# Fitting a minibinder to a glycine-rich strand

How do you grip a surface with so few side chains to hold? Our site, on a DUF469 domain-containing protein from Gammaproteobacteria, centers on a glycine-rich strand flanked by greasy patches and acidic residues. A partner must cope with bare backbone, hydrocarbon and charge side by side.

The target sequence: MKDNAKRNRRIRKKLRVDEFKELGFEVSWHFPQGTDDAKIDSVIDGLINDVIEVNGLGFAGGGDLEWEGIVCTQKIGQCTDEQRSAVKAYLEGHSLENVEVTELFDLWWG

Our starting binder, 63 residues long: QLKERKFDSVEEFLEAVEDPVIRRRFEKIYERFKGKKPVVMIAFVVVDENGNPVERVYAVERQ

Every structure and binding effect here is inferred by computation, not observed.

The binder pairs its second strand with target F59 through G63 and lays its second helix across target A60, I70 and C72. Mutations are always in the binder. We compare each variant with the working design, the best so far, and keep its mutations only if it does better.

## V to I at position 39, Y to R at position 58

Binder V39 makes a backbone hydrogen bond to target G63, while Y58 only grazes target D45. Mutating both is predicted to stabilize the complex, so this becomes the working design.

I39 keeps the backbone bond. R58 lies against target I48, hydrogen-bonds to N49 and forms a salt bridge with E53. Arginine's greasy stem and charged tip plausibly suit this mixed surface, though the mutations are not tested separately.

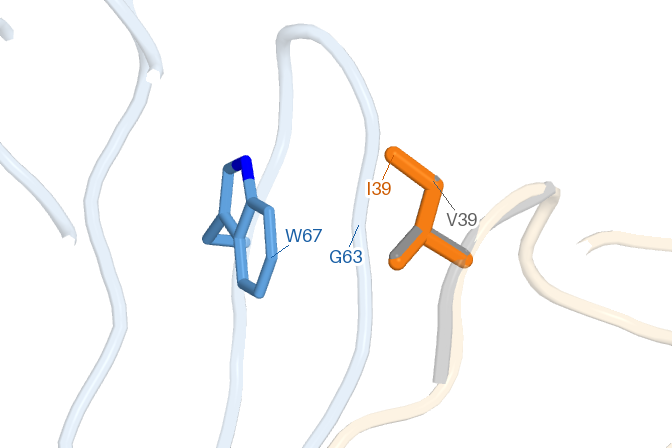
V to I at position 39 near target G63 and W67, with the old side chain gray, the new one orange and target residues blue. The close-ups each come from a single predicted structure, whose polar contacts are dashed; the text goes by what most predictions agree on, which may be fewer bonds.

## F to D at position 33, I to V at position 42

Binder F33 rests on target G61 and E68, and I42 on target A60. This variant is expected to reduce affinity.

D33 brings negative charge close to target E68, and the shorter V42 scarcely reaches the target strand. Repulsion and lost packing could both contribute.

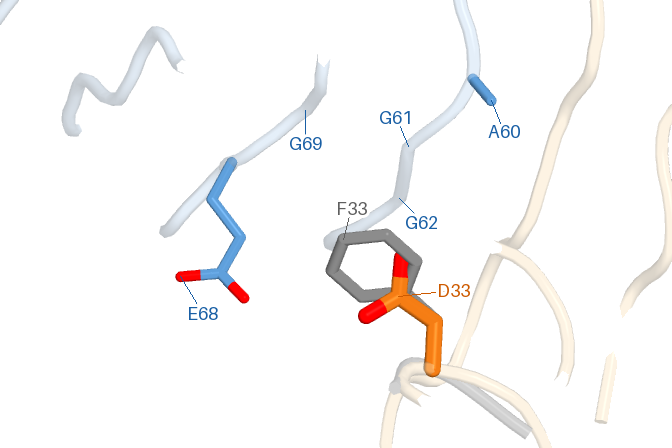
F to D at position 33, beside target G61, G62 and E68.

## I to E at position 22, K to E at position 37

Binder I22 brushes target Q74 and K75. K37 lies along target G62 and G63, hydrogen-bonds to the E66 backbone and pairs with E68. The prediction is a greatly destabilized complex.

E22 makes little contact, while E37 turns the attraction to target E68 into likely repulsion. Binder F26 also leaves target A60, so the damage may spread beyond the reversed charge.

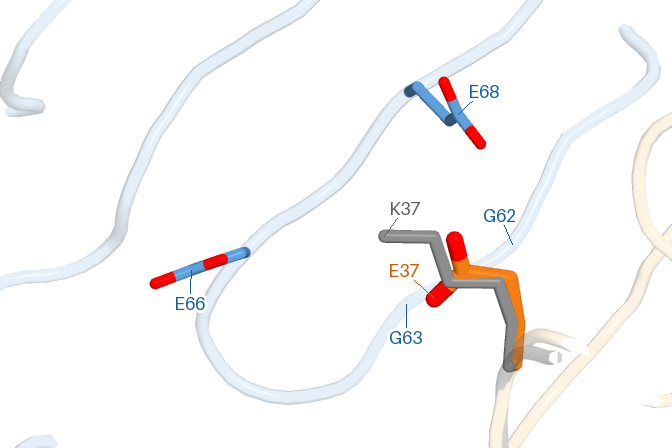
K to E at position 37, with target G62, G63, E66 and E68.

## R to E at position 24, I to G at position 39

Here binder R24 leans on target W108, and I39 bonds to the target G63 backbone. We expect reduced affinity from the pair.

E24 keeps that packing and gains a salt bridge to target R16. But G39 loses the backbone bond, and binder K37 loses its bridge to target E68. Flexible glycine may loosen the strand by more than the new bridge repays.

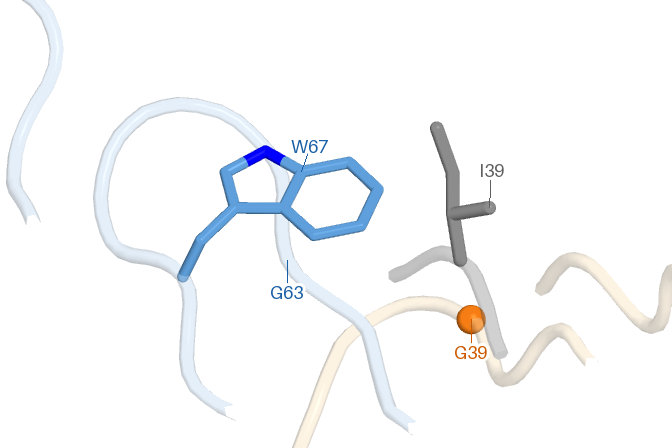
I to G at position 39, near target G63 and W67.

## F to N at position 33

Binder F33, lying on target G61 and E68, now changes alone. The mutation is predicted to destabilize the complex.

N33 hardly meets the target, and binder K37 stops packing against target E68. Asparagine is neutral, so the ring itself seems to matter, probably as a broad cover for exposed glycine backbone.

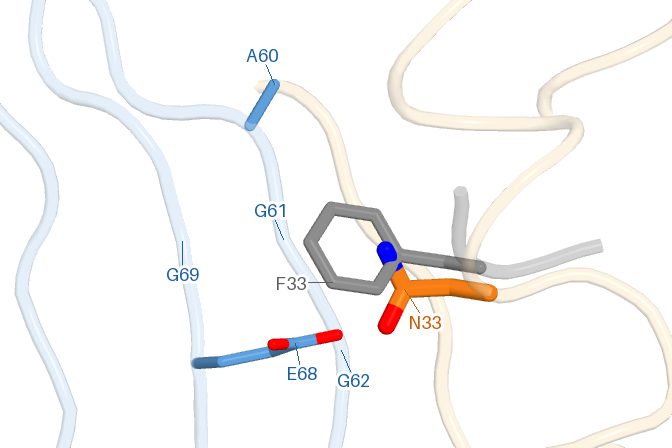
F to N at position 33, facing target G61, G62 and E68.

## A to L at position 43, D to E at position 48

Binder A43 touches target I48 and pairs with the F59 backbone, whereas D48 has no lasting contact. Expected affinity falls sharply.

The binder shifts. L43 sits on target A60 without its backbone bond, and R25 loses its hold on target C72. E48 gains a salt bridge to target K75, but leucine may be too bulky for the original strand pairing.

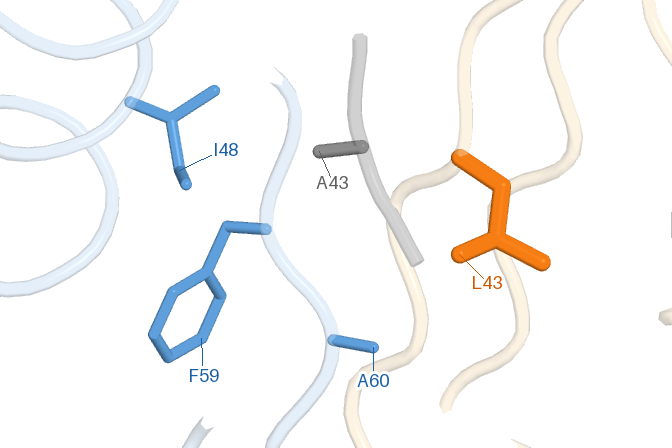
A to L at position 43, with target I48, F59 and A60.

## I to L at position 29, V to K at position 45

Binder I29 covers target A60 and I70. V45 touches target E53 and bonds through its backbone to Q74. Predicted stability is essentially unchanged, and we keep the working design.

Both replacements preserve those contacts, although binder R32 loses its bridge to target E68. Leucine offers similar hydrocarbon, and a backbone bond needs no particular side chain, which may explain the tolerance.

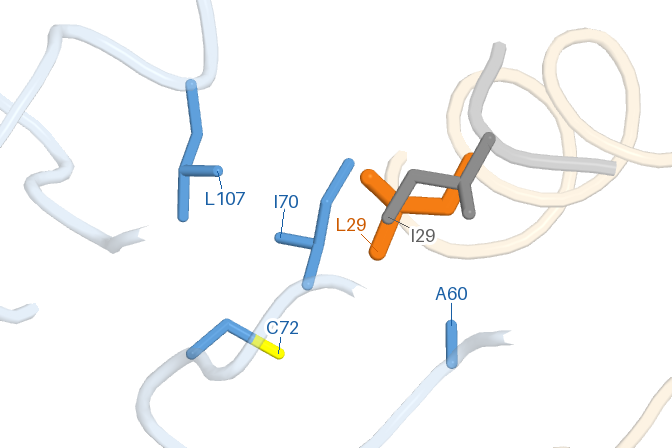
I to L at position 29, among target A60, I70, C72 and L107.

## F to K at position 33, K to Y at position 37

Both binder residues meet target E68, F33 by packing and K37 also through a salt bridge. Exchanging ring and charge is predicted to destabilize the complex severely.

K33 takes up the bridge but leaves target G61 uncovered. Y37 lies on target G62 and G63 and hydrogen-bonds to E68. Similar ingredients remain, so their placement apparently matters.

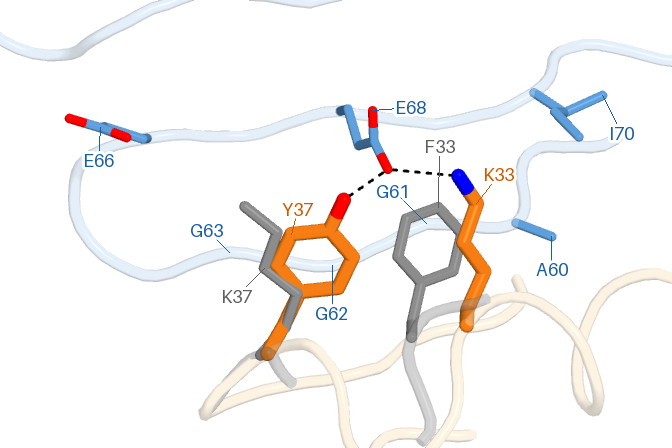
F to K at position 33 and K to Y at position 37, around target G61, G62, G63 and E68.

## I to F at position 42

Binder I42 sits against target A60. With phenylalanine there, we expect about the same affinity, so isoleucine stays.

F42 touches the same alanine and nothing new. In this arrangement, extra bulk seems to fit without finding more surface.

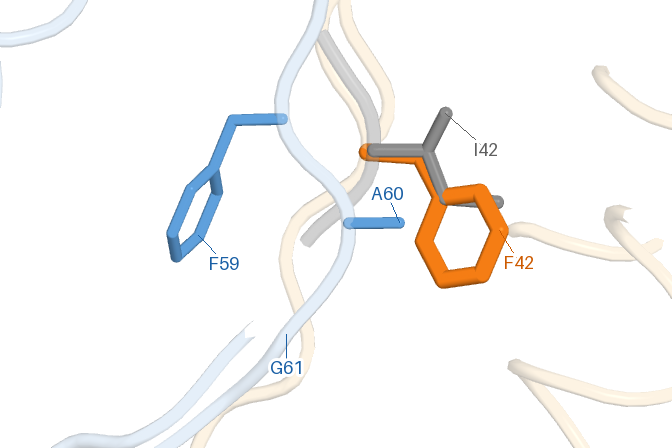
I to F at position 42, beside target F59, A60 and G61.

## P to F at position 38

Binder P38, in the loop before the second strand, contacts target D64. Its replacement is predicted to destabilize the complex substantially.

F38 reaches target D37, D64 and W67 and bonds to the G63 backbone. Yet binder K37 loses target G62 and E68, salt bridge included. Proline's rigidity may be what aims its neighbor.

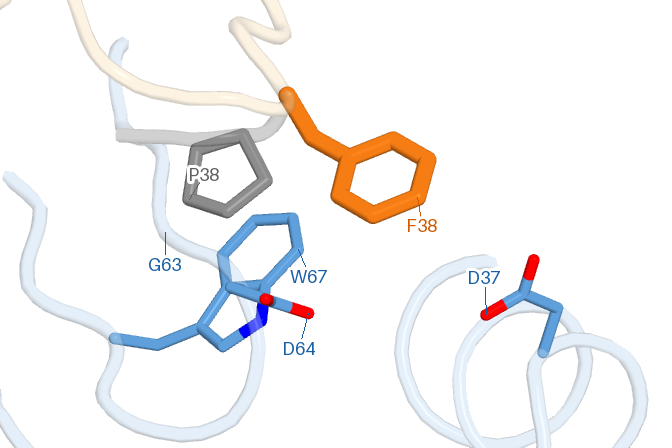
P to F at position 38 near target D37, G63, D64 and W67, with the old binder laid onto the new pose.

## R to K at position 24, I to Y at position 42, F to G at position 44

Binder R24, I42 and F44 rest on target W108, A60 and Q74, respectively. Together the mutations are expected to enhance affinity, and all three enter the working design.

K24 retains target W108, and G44 makes little contact. Notice that the strand pairing slips by one residue. Y42 now bonds to the target F59 backbone, packs against I48, I52 and E53, and hydrogen-bonds to E53. Binder V40 pairs with target G61, and K36 replaces K37 on target G62 and E68. Tyrosine's ring and hydroxyl seem well matched to their new surroundings, but we cannot apportion the credit.

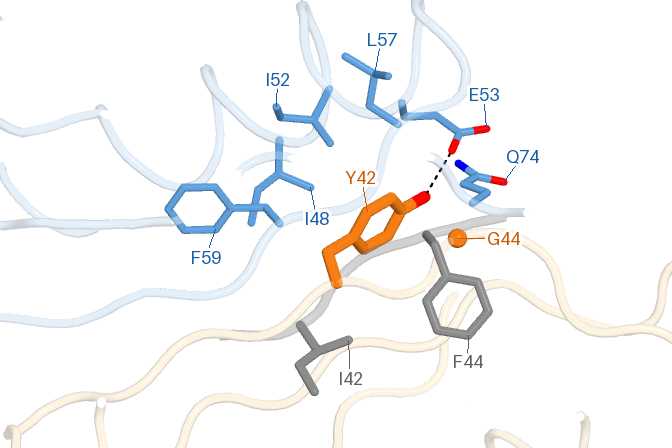
I to Y at position 42 and F to G at position 44 near target I48, I52, E53, F59 and Q74, with the old binder laid onto the new pose.

## K to L at position 37, V to I at position 40, R to K at position 58

Binder K37 now only skims the target, V40 packs against target I44 and W67, and R58 engages target D45, I48 and N49. This combination is expected to reduce affinity greatly.

L37 and I40 reproduce the old contacts. K58 keeps the salt bridge to target D45 but loses I48 and N49, suggesting that charge alone cannot replace arginine. The contacts do not fully explain so large a drop.

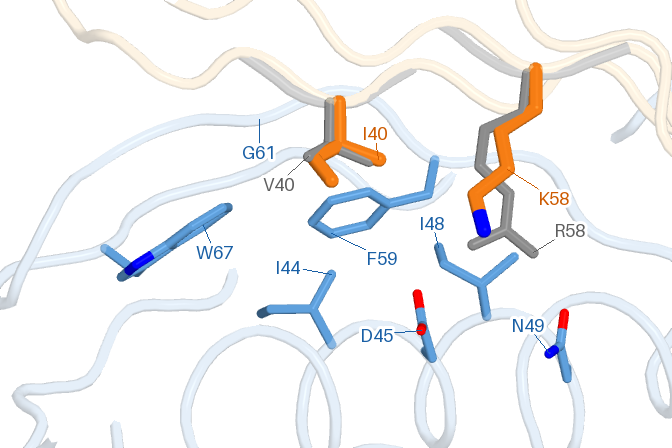
V to I at position 40 and R to K at position 58, with target I44, D45, I48, N49 and W67.

## V to L at position 40, R to M at position 58

Again we start from binder V40 on target I44 and W67, and R58 on target D45, I48 and N49. A less stable complex is predicted.

L40 trades target I44 for I48 and F59, keeping its backbone bond. M58 can supply neither the salt bridge nor arginine's hydrogen bond, a plausible cost, although leucine may contribute.

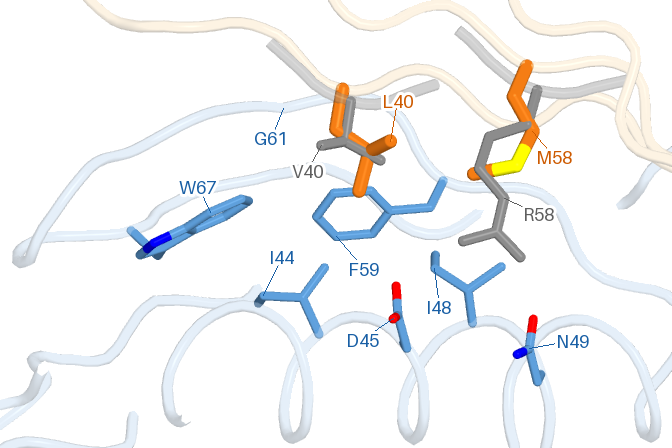
V to L at position 40 and R to M at position 58, near target I44, D45, I48, N49 and F59.

## K to Q at position 24, F to P at position 26, V to A at position 45

Binder K24 touches target W108, F26 touches target A60, and V45 bonds to target Q74. The variant is predicted to destabilize the complex.

Q24 keeps its contact, A45 merely packs on target Q74, and P26 has no consistent partner. The binder shifts, pulling V21 and I22 from target I76 and K75. Proline, lacking a backbone NH, may distort the helix.

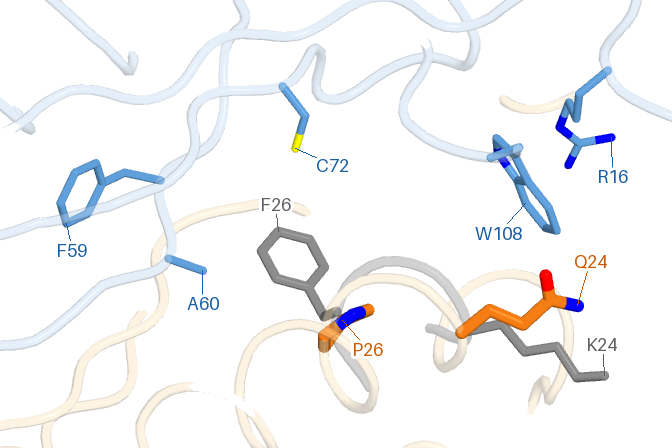
K to Q at position 24 and F to P at position 26, with target R16, A60, C72 and W108.

## I to F at position 29, V to D at position 40, Y to S at position 42

These binder residues all meet hydrophobic target surface: I29 at A60 and I70, V40 at I44 and W67, and Y42 at I48 and I52. Expected affinity drops steeply.

No reliable bound arrangement emerges, so we cannot read new contacts. Burying aspartate, removing the tyrosine ring and crowding the helix are all possible causes.

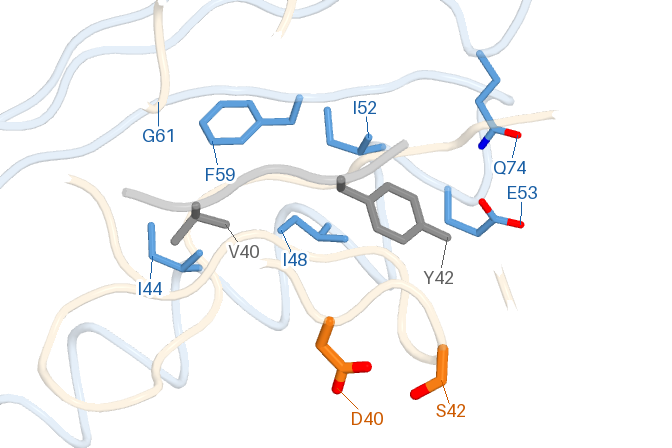
V to D at position 40 and Y to S at position 42 near target I44, I48, I52 and E53, with the variant laid onto the earlier design's pose.

## G to F at position 44, R to Y at position 58

Binder G44 lies lightly by target E53 and Q74, while R58 holds target D45, I48 and N49. Restoring both starting residues is predicted to destabilize the complex markedly.

F44 packs against target G58 and Q74. Y58 hydrogen-bonds to target E53 but gives up arginine's contacts, and binder K36 leaves target G62 and E68. Besides the lost salt bridge, a ring at 44 may fit the slipped strand poorly.

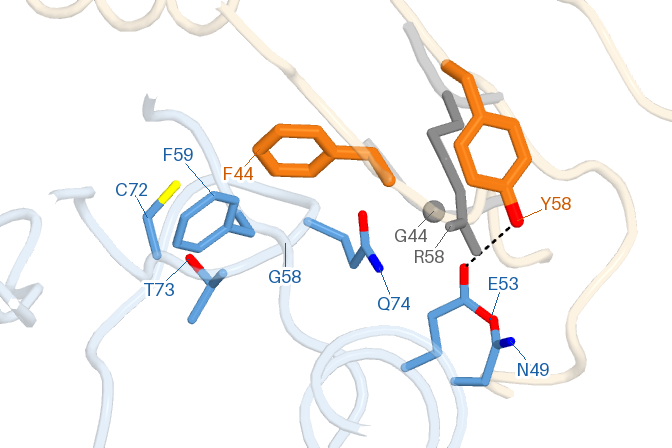
G to F at position 44 and R to Y at position 58, with target N49, E53, G58 and Q74.

## F to Y at position 26

Binder F26 rests on target A60. Adding a hydroxyl is expected to enhance affinity, and the working design takes up this mutation.

Y26 keeps target A60 and also reaches C72. No new hydrogen bond appears, so the gain, here from one mutation alone, probably reflects fuller packing.

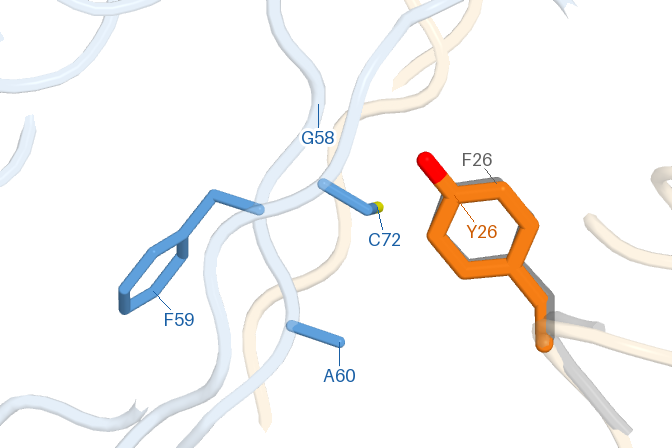
F to Y at position 26, beside target A60 and C72.

## I to M at position 22, K to R at position 28, F to S at position 33

Binder I22 now contacts target K75 and I76, K28 lies on target W108, and F33 spans target A60, G61 and E68 through I70. We predict strong destabilization of the complex.

The binder shifts, M22 moves to target C72 and L107, R28 disengages, and S33 barely reaches target G62. Binder R25 also loses its bridge to target E22. Removing the ring is a likely contributor, given the asparagine variant.

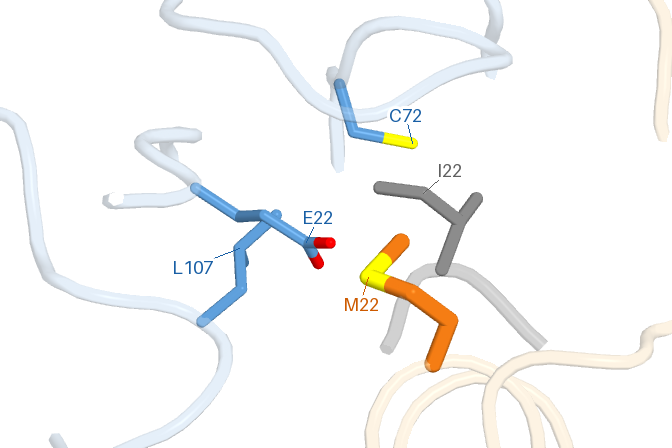
I to M at position 22 near target E22, C72 and L107, with the old binder laid onto the new pose.

## What the target asks of a binder

The best design carries K24, Y26, I39, Y42, G44 and R58. Its interface is modeled with confidence, and its predicted affinity is far above the start's.

Its sequence: QLKERKFDSVEEFLEAVEDPVIRKRYEKIYERFKGKKPIVMYAGVVVDENGNPVERVRAVERQ

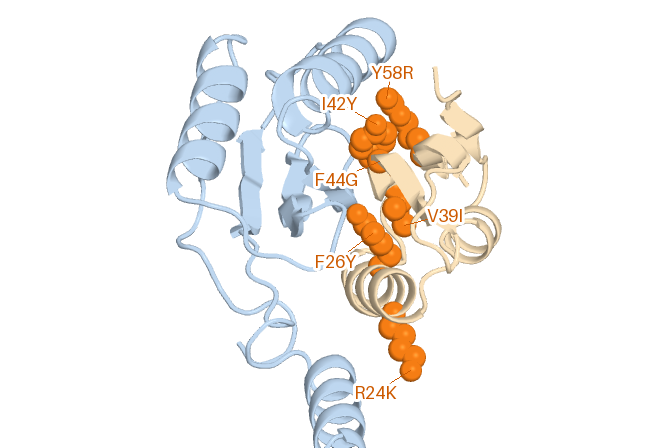
The whole final complex, with the target pale blue, the binder pale orange and side chains that differ from the start as orange spheres.

The predictions favor a binder strand paired through P38, V40 and Y42 with the backbone of target G63, G61 and F59. They favor compact hydrocarbon at binder position 40, tyrosine at 42 against target I48, I52 and E53, and little bulk at 44, though these preferences come from combined mutations.

On the binder helix, they favor tyrosine at 26, an aliphatic residue at 29 and phenylalanine at 33 over the flat target sheet. Positive binder residues meet the surrounding acids: R25 at target E22, R32 and K36 at target E68, and R58 at target D45, where arginine also supplies packing and a hydrogen bond.

They disfavor acids near target E68, polar replacements for binder F33, proline within the helix and a bulky ring in place of binder P38. Above all, they rarely reward a new contact that comes at the expense of its neighbors.